# Mutating a nanobody against a Lautropia helix-hairpin-helix protein

The starting design is a 121-residue nanobody that sits across loops and neighbouring helices of its target, a helix-hairpin-helix domain-containing protein from Lautropia. All structures and binding effects here are computed, not measured.

Target sequence: MKHAGEKMKDKVSGKASAVSGKTQSTTDASKAGITGKLDLNSASESELAQLPGIGEARAKAIVKGRPYTGKDDLKTKKIIPASVYDKIKDRVIAHQR

Starting nanobody: QVQLQESGGGLVQAGGSLRLSCAASGRISSFAWMGWYRQAPGKERELVATIFSGGRTQYADSVRGRFTIARDNAKNTVYLQMNSLNPEDTAVYYCNAVRYDRRLDRGLPYWGQGTQVTVSS

Folding the sequences together gives this model.
């Protein structure tokens, strides 16, 4: 239980990403996982960028901040503001299969 | 109860190499990931490298190309090969392992006690 979530400033190494212009695709994001939730530890940048309040920059920051032991690590690691987290918390999971 | 034991730290000259080992008391295939963190004096602990159960790896930018994380399931051990060391790599290095707990919907972390790496100029 030591807090391991130091700030992770490393750049995203994935080559992702392309289309972030249609950020109102919250329902489309729901099809990424088993029940439609995106897994923070494995989803692509482009999938993450479709979440409300998550653009290209925040999607890259999410990938750079892996791994996540729980979705609230997005707040604890200061990856996104709490207001943005509240918009997406029901659309994401932090599983590790 | 998971126990992690690091070894391989020590004093090394700049440009040199070390290999850290982390032996686990439980099966390492049961962890979602294992990894290494480090903490230099006066600094926050930072991620160095992660290896996920499927074999995918990731590295901090400051060590990419110089450090390699690897896993040996038969020896129940994770390694960190550190090449081209410089004084900025001086830190206590901690092994970490995380097992997913389905009831809590959360990864449970386990930590070793740390091993000192000192890189002299």
């Amino acid at each position: 239980m030591k807090h391991a979530g130091e700030k992770m400033k490393d750049k995203v190494s994935g080559k992702a990403s392309a289309v972030s212009g249609k950020t109102q695709s919250t329902t489309d994001a729901s099809k990424a996982g088993i029940t439609g939730k995106l897994d923070l530890n494995s989803a692509s940048e482009s999938e993450l960028a479709q979440l409300p309040g998550i653009g290209e920059a925040r999607a890259k920051a999410i990938v750079k901040g892996r791994p996540y032991t729980g979705k609230d690590d997005l707040k604890t690691k200061k990856i996104i503001p709490a207001s943005v987290y509240d918009k997406i918390k029901d659309r994401v999971i932090a599983h590790q299969r | 109860q998971v126990q992690l034991q690091e070894s391989g730290g020590g004093l090394v000259q700049a440009g040199g190499s070390l290999r850290l080992s982390c032996a686990a008391s439980g099966r390492i295939s049961s962890f979602a990931w294992m990894g290494w963190y480090r903490q230099a004096p006066g600094k926050e602990r930072e991620l160095v490298a992660t290896i996920f159960s499927g074999g995918r790896t990731q590295y901090a930018d400051s060590v990419r190309g110089r450090f390699t994380i690897a896993r040996d399931n038969a020896k129940n051990t994770v390694y960190l090969q550190m090449n081209s060391l410089n004084p900025e790599d001086t830190a206590v290095y901690y092994c970490n392992a995380v097992r997913y707990d389905r009831r809590l919907d959360r990864g449970l972390p386990y930590w070793g006690q740390g091993t000192q790496v000192t890189v002299s100029s």

Numbering is sequential along each chain, not by an antibody scheme. The binder's Trp33 in CDR1 and Phe52 in CDR2 meet target Pro67, while CDR3 runs past target Thr69 and His95 and reaches the acidic pair Asp72 and Asp73. Each trial mutates the working design, the best binder so far, and is compared with it.

## Trial 1: Trp33→Tyr, Gln58→Glu

The binder's Trp33 lies against target Pro67, Tyr68, Thr69 and Gln96, and its Gln58 hydrogen-bonds to the backbone of target Arg66. With tyrosine and glutamate there, the model has it binding less tightly, so the starting design stays. Glu58 forms a salt bridge with Arg66, but Tyr33 touches only Pro67. The lost packing may outweigh the new charge pair.

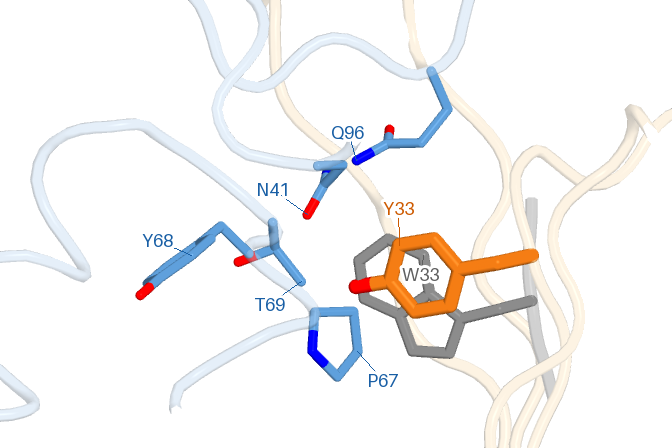
Trp33→Tyr beside target Pro67, Tyr68, Thr69 and Gln96, with the old side chain gray, the new one orange and target residues blue. Only one of the repeated predictions is pictured each time, with dashes for its possible hydrogen bonds; a bond that most other predictions lack is treated as absent in the text.

## Trial 2: Trp33→Tyr, Gln58→Glu, Leu104→Ser

The same pair is joined by serine at binder Leu104, which has no consistent target contact. Predicted affinity is much lower, and the binder cannot be placed reliably. Only Ser104 separates this from trial 1, a difference the contacts do not explain.

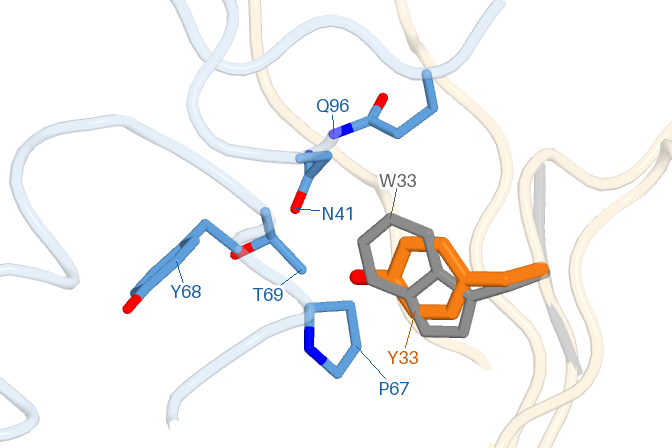
Trp33→Tyr overlaid on the earlier pose, near target Pro67 and Tyr68.

## Trial 3: Gln58→His, Val98→Ile, Tyr100→Arg

Binder Gln58 holds the backbone of target Arg66, Val98 rests on target Thr69, and Tyr100 both contacts and hydrogen-bonds to target His95. The changes are predicted to be strongly detrimental. No dependable pose emerges, perhaps because three contact points are disturbed together.

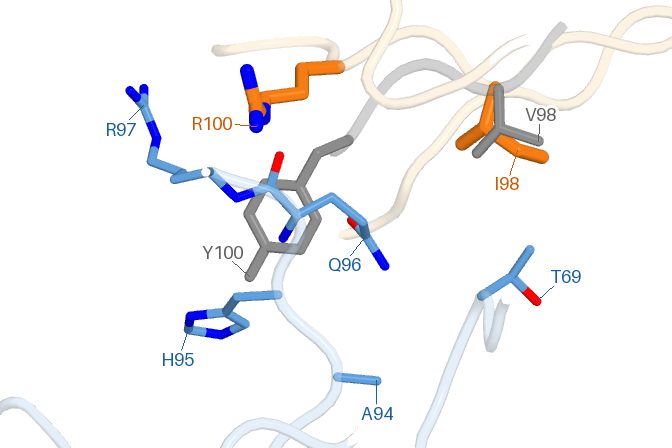
Tyr100→Arg and Val98→Ile overlaid on the earlier pose, near target Thr69 and His95.

## Trial 4: Ala32→Pro, Arg56→Tyr, Pro109→Ser

Binder Ala32 touches target Gln96, Arg56 hydrogen-bonds to the backbone of target Asn41, and Pro109 has no regular partner. Against the working design, the variant computes as far worse, and its placement is uncertain. Adding one proline and removing another could reshape both CDR1 and CDR3.

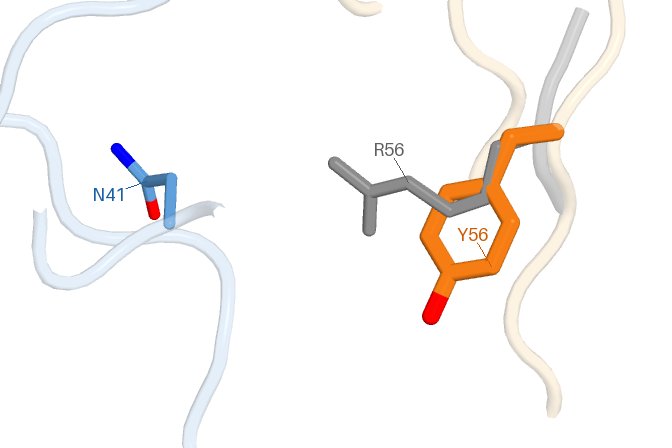
Arg56→Tyr overlaid on the earlier pose, near target Asn41.

## Trial 5: Tyr100→Arg, Arg102→Trp, Asp105→Arg

Binder Tyr100 and Asp105 both hydrogen-bond to target His95, while Arg102 makes no lasting contact. With these mutations, the modelled binder holds on much less tightly and finds no clear position. Two new arginines may be unwelcome near a stretch of target ending in Arg97.

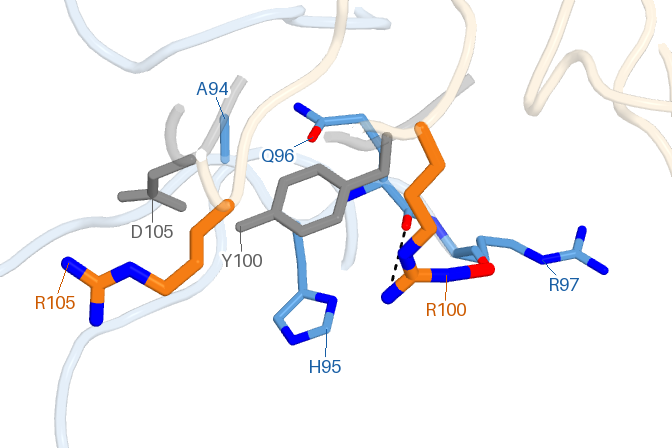
Tyr100→Arg and Asp105→Arg near target His95, Gln96 and Arg97.

## Trial 6: Trp33→Phe, Gly54→Asp

Binder Trp33 covers the target's Pro67 loop and Gln96, whereas Gly54 has no settled contact. After these mutations, predicted affinity is higher, and this becomes the working design.

Phe33 keeps target Pro67 and Tyr68, and Asp54 hydrogen-bonds to target Gln96. Binder Arg56 gains contact with target Ser42, and Gln58 moves its backbone hydrogen bond from target Arg66 to Val63. Plausibly a nonpolar ring suffices over the proline while aspartate suits the glutamine's amide, though neither mutation is tested alone.

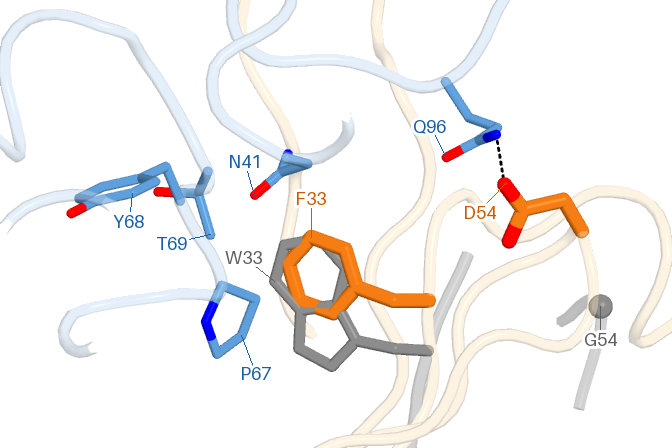
Trp33→Phe and Gly54→Asp beside target Pro67, Tyr68 and Gln96.

## Trial 7: Phe33→Tyr, Tyr100→Asp, Gly107→Leu

Binder Phe33 contacts target Pro67 and Tyr68, Tyr100 leans on target His95, and Gly107 pairs backbone to backbone with target Thr69. The computed effect is severely detrimental, with no trustworthy pose. One possibility is that so close a backbone approach leaves no room for leucine.

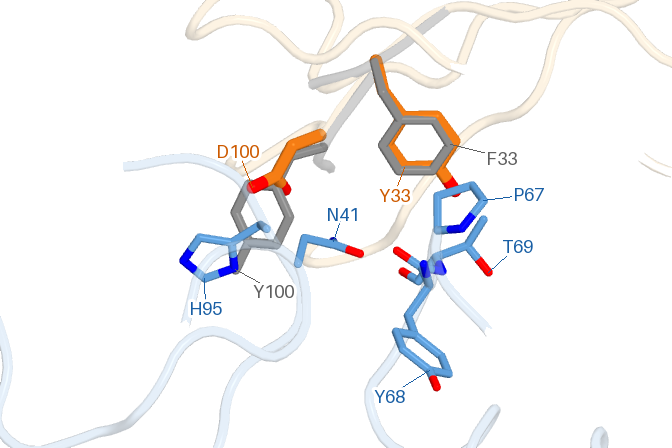
Phe33→Tyr and Tyr100→Asp overlaid on the earlier pose, near target Pro67 and His95.

## Trial 8: Phe33→Val, Phe52→Leu, Arg106→Asp

The binder's two phenylalanines share target Pro67, and its Arg106 forms salt bridges with target Asp72 and Asp73. The prediction is far worse than for the working design, and the complex is poorly defined. Aspartate probably repels the acidic pair, and both rings over the proline are gone too.

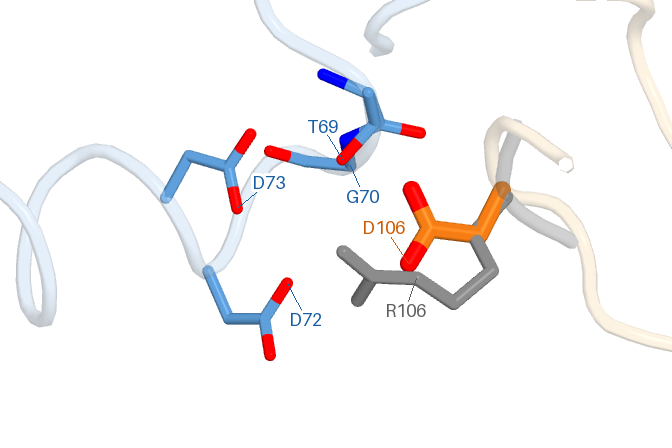
Arg106→Asp overlaid on the earlier pose, near target Asp72 and Asp73.

## Trial 9: Phe33→Lys, Asp54→Tyr, Gly107→Asn

Binder Phe33 sits on target Pro67 and Tyr68, Asp54 bonds to target Gln96, and Gly107 to target Thr69. With these substitutions, the binder is expected to bind much less tightly. It has no convincing pose; burying lysine against a nonpolar patch could be part of the cost.

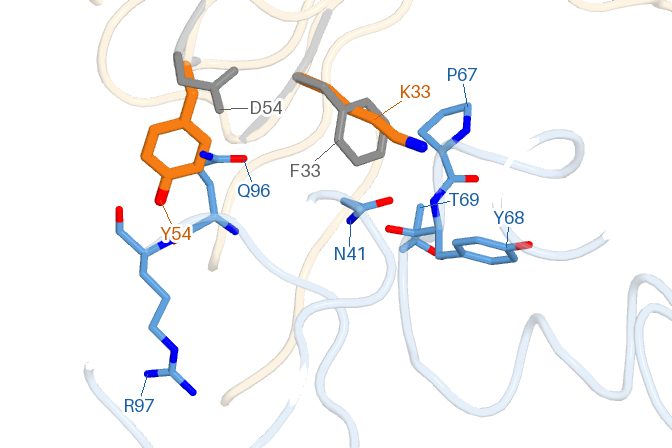
Asp54→Tyr and Phe33→Lys overlaid on the earlier pose, near target Pro67 and Gln96.

## Trial 10: Ser53→Gln, Gln58→Thr, Gly107→Thr

Binder Ser53 grazes target Gln96, while Gln58 and Gly107 bond to the backbone of target Val63 and Thr69, respectively. Computed affinity falls sharply, and the docking is uncertain. Threonine may be too short at 58 and too bulky at 107.

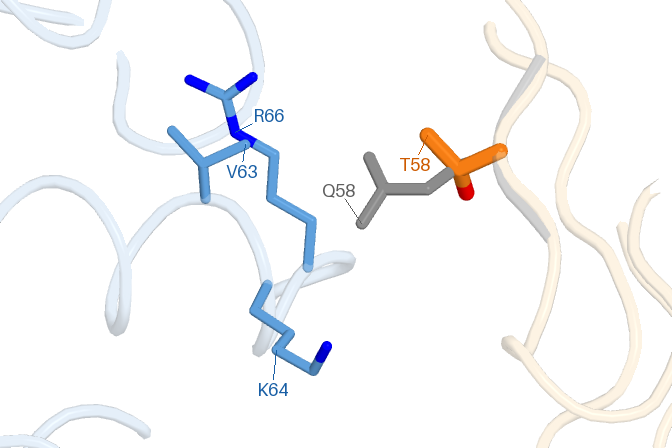
Gln58→Thr overlaid on the earlier pose, near target Val63, Lys64 and Arg66.

## Trial 11: Ser29→Ala, Phe33→Tyr, Arg56→Asn

Binder Ser29 has no stable partner, Phe33 contacts target Pro67 and Tyr68, and Arg56 reaches target Asn41 and Ser42. The predicted verdict is strongly unfavorable, with no reliable placement. Asparagine probably lacks arginine's reach, and tyrosine's hydroxyl may fit poorly at 33.

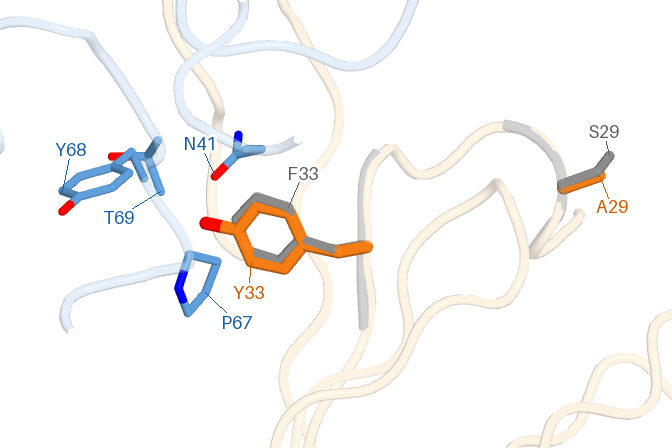
Phe33→Tyr and Ser29→Ala overlaid on the earlier pose, with target Pro67 and Tyr68.

## Trial 12: Arg56→Lys, Arg106→Tyr

Binder Arg56 engages target Asn41 and Ser42, and Arg106 pairs with target Asp72 and Asp73. Compared with the working design, the variant models far worse. The pose shifts, leaving Lys56 just brushing Ser42 and Tyr106 only skimming target Thr69. Losing the salt bridges is a likely cause, although lysine also fails to keep the Asn41 hydrogen bond.

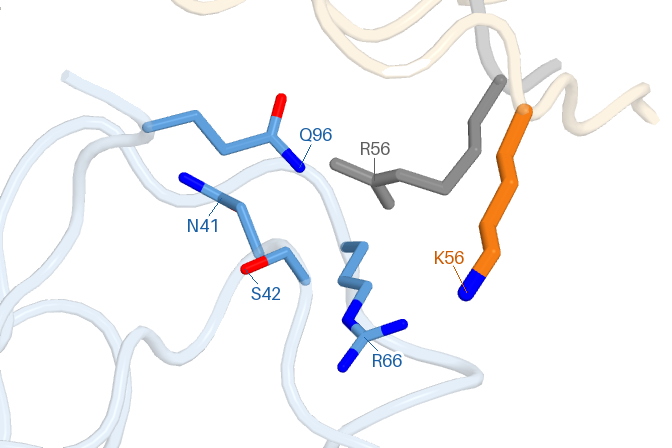
Arg56→Lys near target Asn41, Ser42 and Arg66.

## Trial 13: Gln58→Arg, Tyr100→Phe

Binder Gln58 bonds to the backbone of target Val63, and Tyr100 rests on target His95. With arginine and phenylalanine, binding is predicted to be less tight.

Phe100 keeps His95. In a shifted pose, Arg58 bonds to the backbone of target Met8, Lys9 and Val63 and forms a salt bridge with target Asp10, but approaches the like-charged target Arg66. Binder Asp61 loses its salt bridge to target Lys64, and Val98 leaves target Thr69. The new contacts seemingly do not repay those losses.

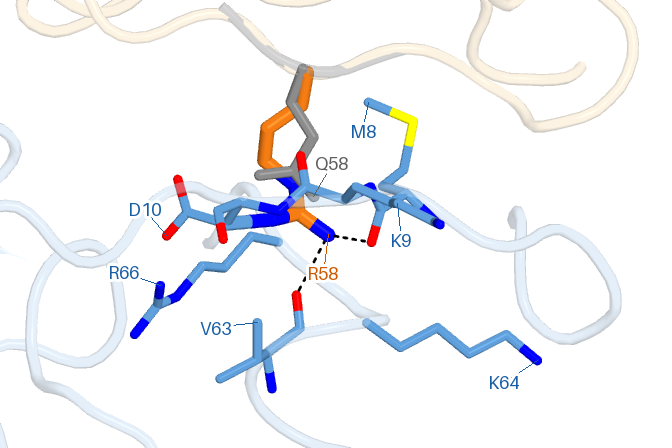
Gln58→Arg near target Asp10, Val63 and Arg66, with the old binder overlaid on the new pose.

## Trial 14: Phe33→Pro, Phe52→Ile, Ser53→Ala

Binder Phe33 and Phe52 both contact target Pro67, Phe52 also meets target Asn41, and Ser53 brushes target Gln96. Expected affinity is much lower, and no clear pose forms. Proline stacks well against aromatic rings, which smaller aliphatic side chains probably cannot replace here.

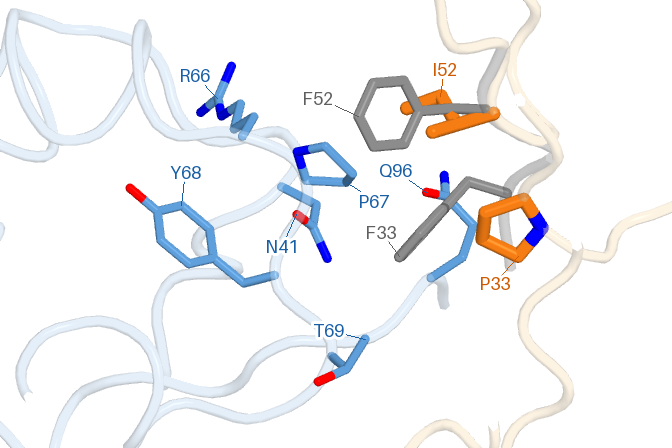
Phe33→Pro and Phe52→Ile overlaid on the earlier pose, near target Asn41 and Pro67.

## Trial 15: Ser53→Arg, Asp54→Asn, Tyr100→Phe

Binder Ser53 lightly touches target Gln96, Asp54 hydrogen-bonds to it, and Tyr100 contacts target His95. The combination computes as detrimental. Arg53 lies against Gln96 and Phe100 keeps His95, but Asn54 only grazes target Gln96 and Arg97, and binder Arg56 loses target Ser42. The missing hydrogen bond at 54 may contribute.

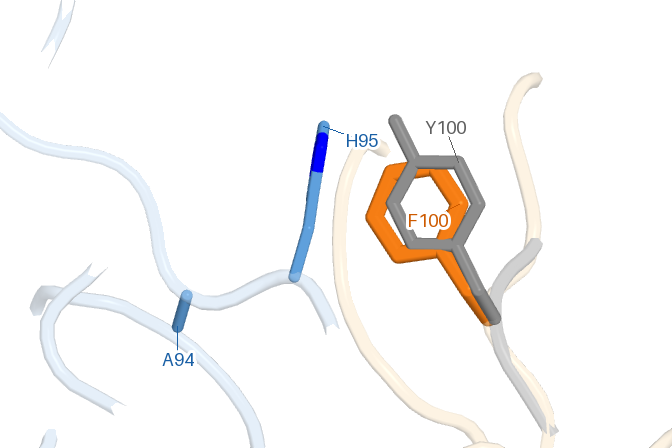
Tyr100→Phe near target Ala94 and His95, with the old binder overlaid on the new pose.

## Trial 16: Ser53→Arg, Asp54→Glu

Binder Ser53 and Asp54 both face target Gln96, the former with only a glancing contact. The variant is predicted to be about equivalent to the working design, which is retained. Glu54 has no persistent contact, but Arg53 rests against target Arg97 and hydrogen-bonds to its backbone. One bond may simply compensate for the other.

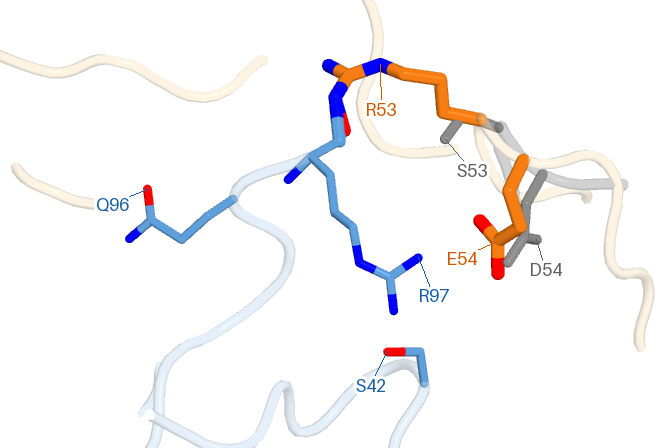
Ser53→Arg and Asp54→Glu near target Gln96 and Arg97.

## Trial 17: Phe52→Met, Ser53→Arg, Gly107→Leu

Binder Phe52 contacts target Asn41 and Pro67, Ser53 skims target Gln96, and Gly107 bonds to target Thr69. With these mutations, the binder appears in the model to bind far less tightly, and its position is unresolved. Arg53 is tolerated in trial 16, so suspicion falls on the lost ring and glycine.

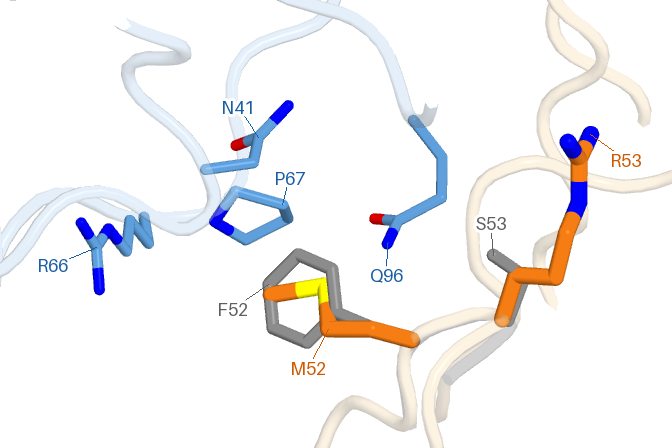
Phe52→Met and Ser53→Arg overlaid on the earlier pose, near target Pro67 and Gln96.

## Trial 18: Phe33→His, Arg56→Asn, Tyr100→Lys

Binder Phe33, Arg56 and Tyr100 engage the target around Pro67, Asn41 and His95, respectively. Predicted affinity drops steeply. The binder shifts: His33 keeps Pro67 and bonds to target Gln96, Asn56 loses its hold, and Lys100 moves onto target Arg97. New contacts at the target's tail apparently cannot replace the original ones.

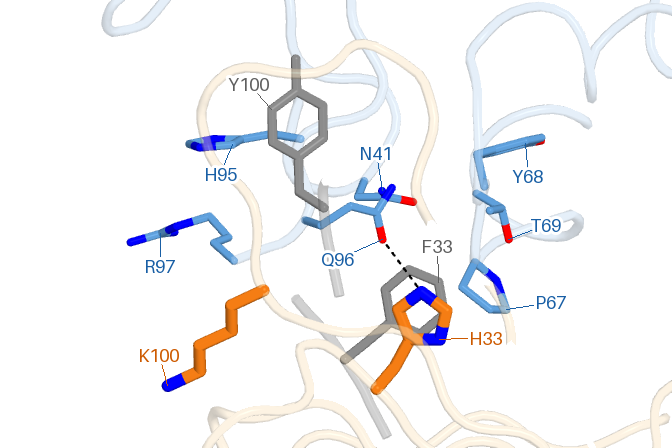
Phe33→His and Tyr100→Lys near target Pro67, Gln96 and Arg97.

## Trial 19: Tyr100→Ala, Asp105→Glu, Leu108→Ile

Binder Tyr100 rests on target His95, Asp105 only brushes it, and Leu108 has no regular contact. The computed verdict is beneficial, and all three mutations are carried forward.

Ala100 still touches His95, Glu105 forms a salt bridge with target Lys71, and Ile108 remains without a steady partner. Framework Leu47 also meets target Pro67. Glutamate's extra reach is a plausible explanation, but its contribution is not isolated.

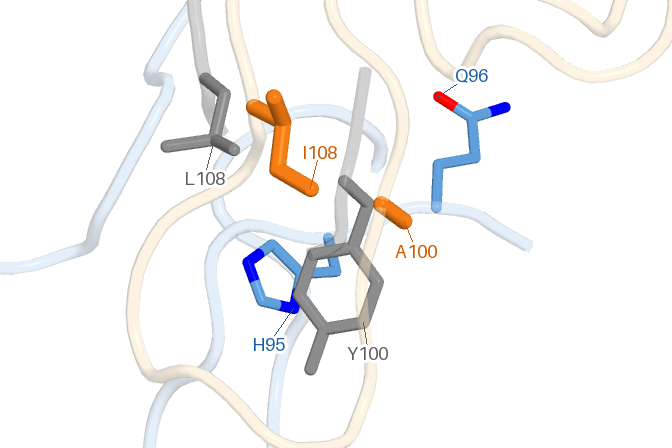
Tyr100→Ala and Leu108→Ile, with target His95 and Gln96.

## The resulting design

The best design comes from trial 19 and carries Trp33→Phe, Gly54→Asp, Tyr100→Ala, Asp105→Glu and Leu108→Ile. It is predicted to bind far better than the start, with moderate confidence in the interface.

Final nanobody: QVQLQESGGGLVQAGGSLRLSCAASGRISSFAFMGWYRQAPGKERELVATIFSDGRTQYADSVRGRFTIARDNAKNTVYLQMNSLNPEDTAVYYCNAVRADRRLERGIPYWGQGTQVTVSS

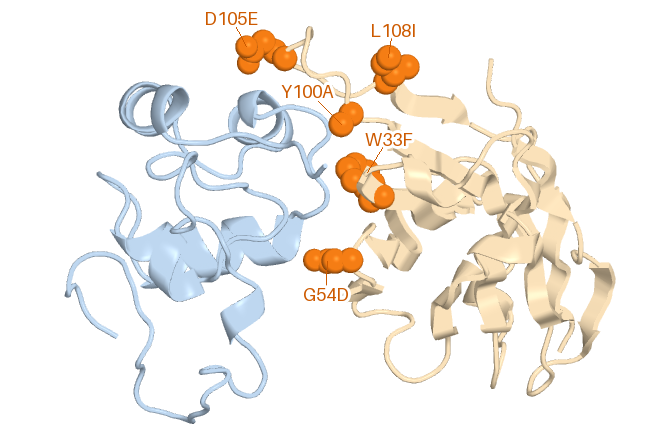
The whole final complex, with the target pale blue, the binder pale orange and side chains that differ from the start as orange spheres.

## What the target wants

The predictions favor an aromatic, largely nonpolar surface around target Pro67, built from binder Phe33 and Phe52 with support from Leu47 and Thr50. They also favor complementary charges: binder Arg106 against target Asp72 and Asp73, Glu105 against target Lys71, and Asp61 against target Lys64.

Target backbone provides further anchors. Binder Gly107 bonds to Thr69, Arg56 to Asn41, and Gln58 to Val63 and Lys64, suggesting a need for no side chain at 107 and long hydrogen-bond donors at 56 and 58. Alanine suffices at binder position 100 beside target His95, and positions 53 and 54 allow some variation.

The predictions disfavor replacing binder Phe52, Arg56, Arg106 or Gly107, putting a polar or non-aromatic residue at 33, and placing a charge at 100. Each was tried only alongside other mutations, so these cautions are inferences.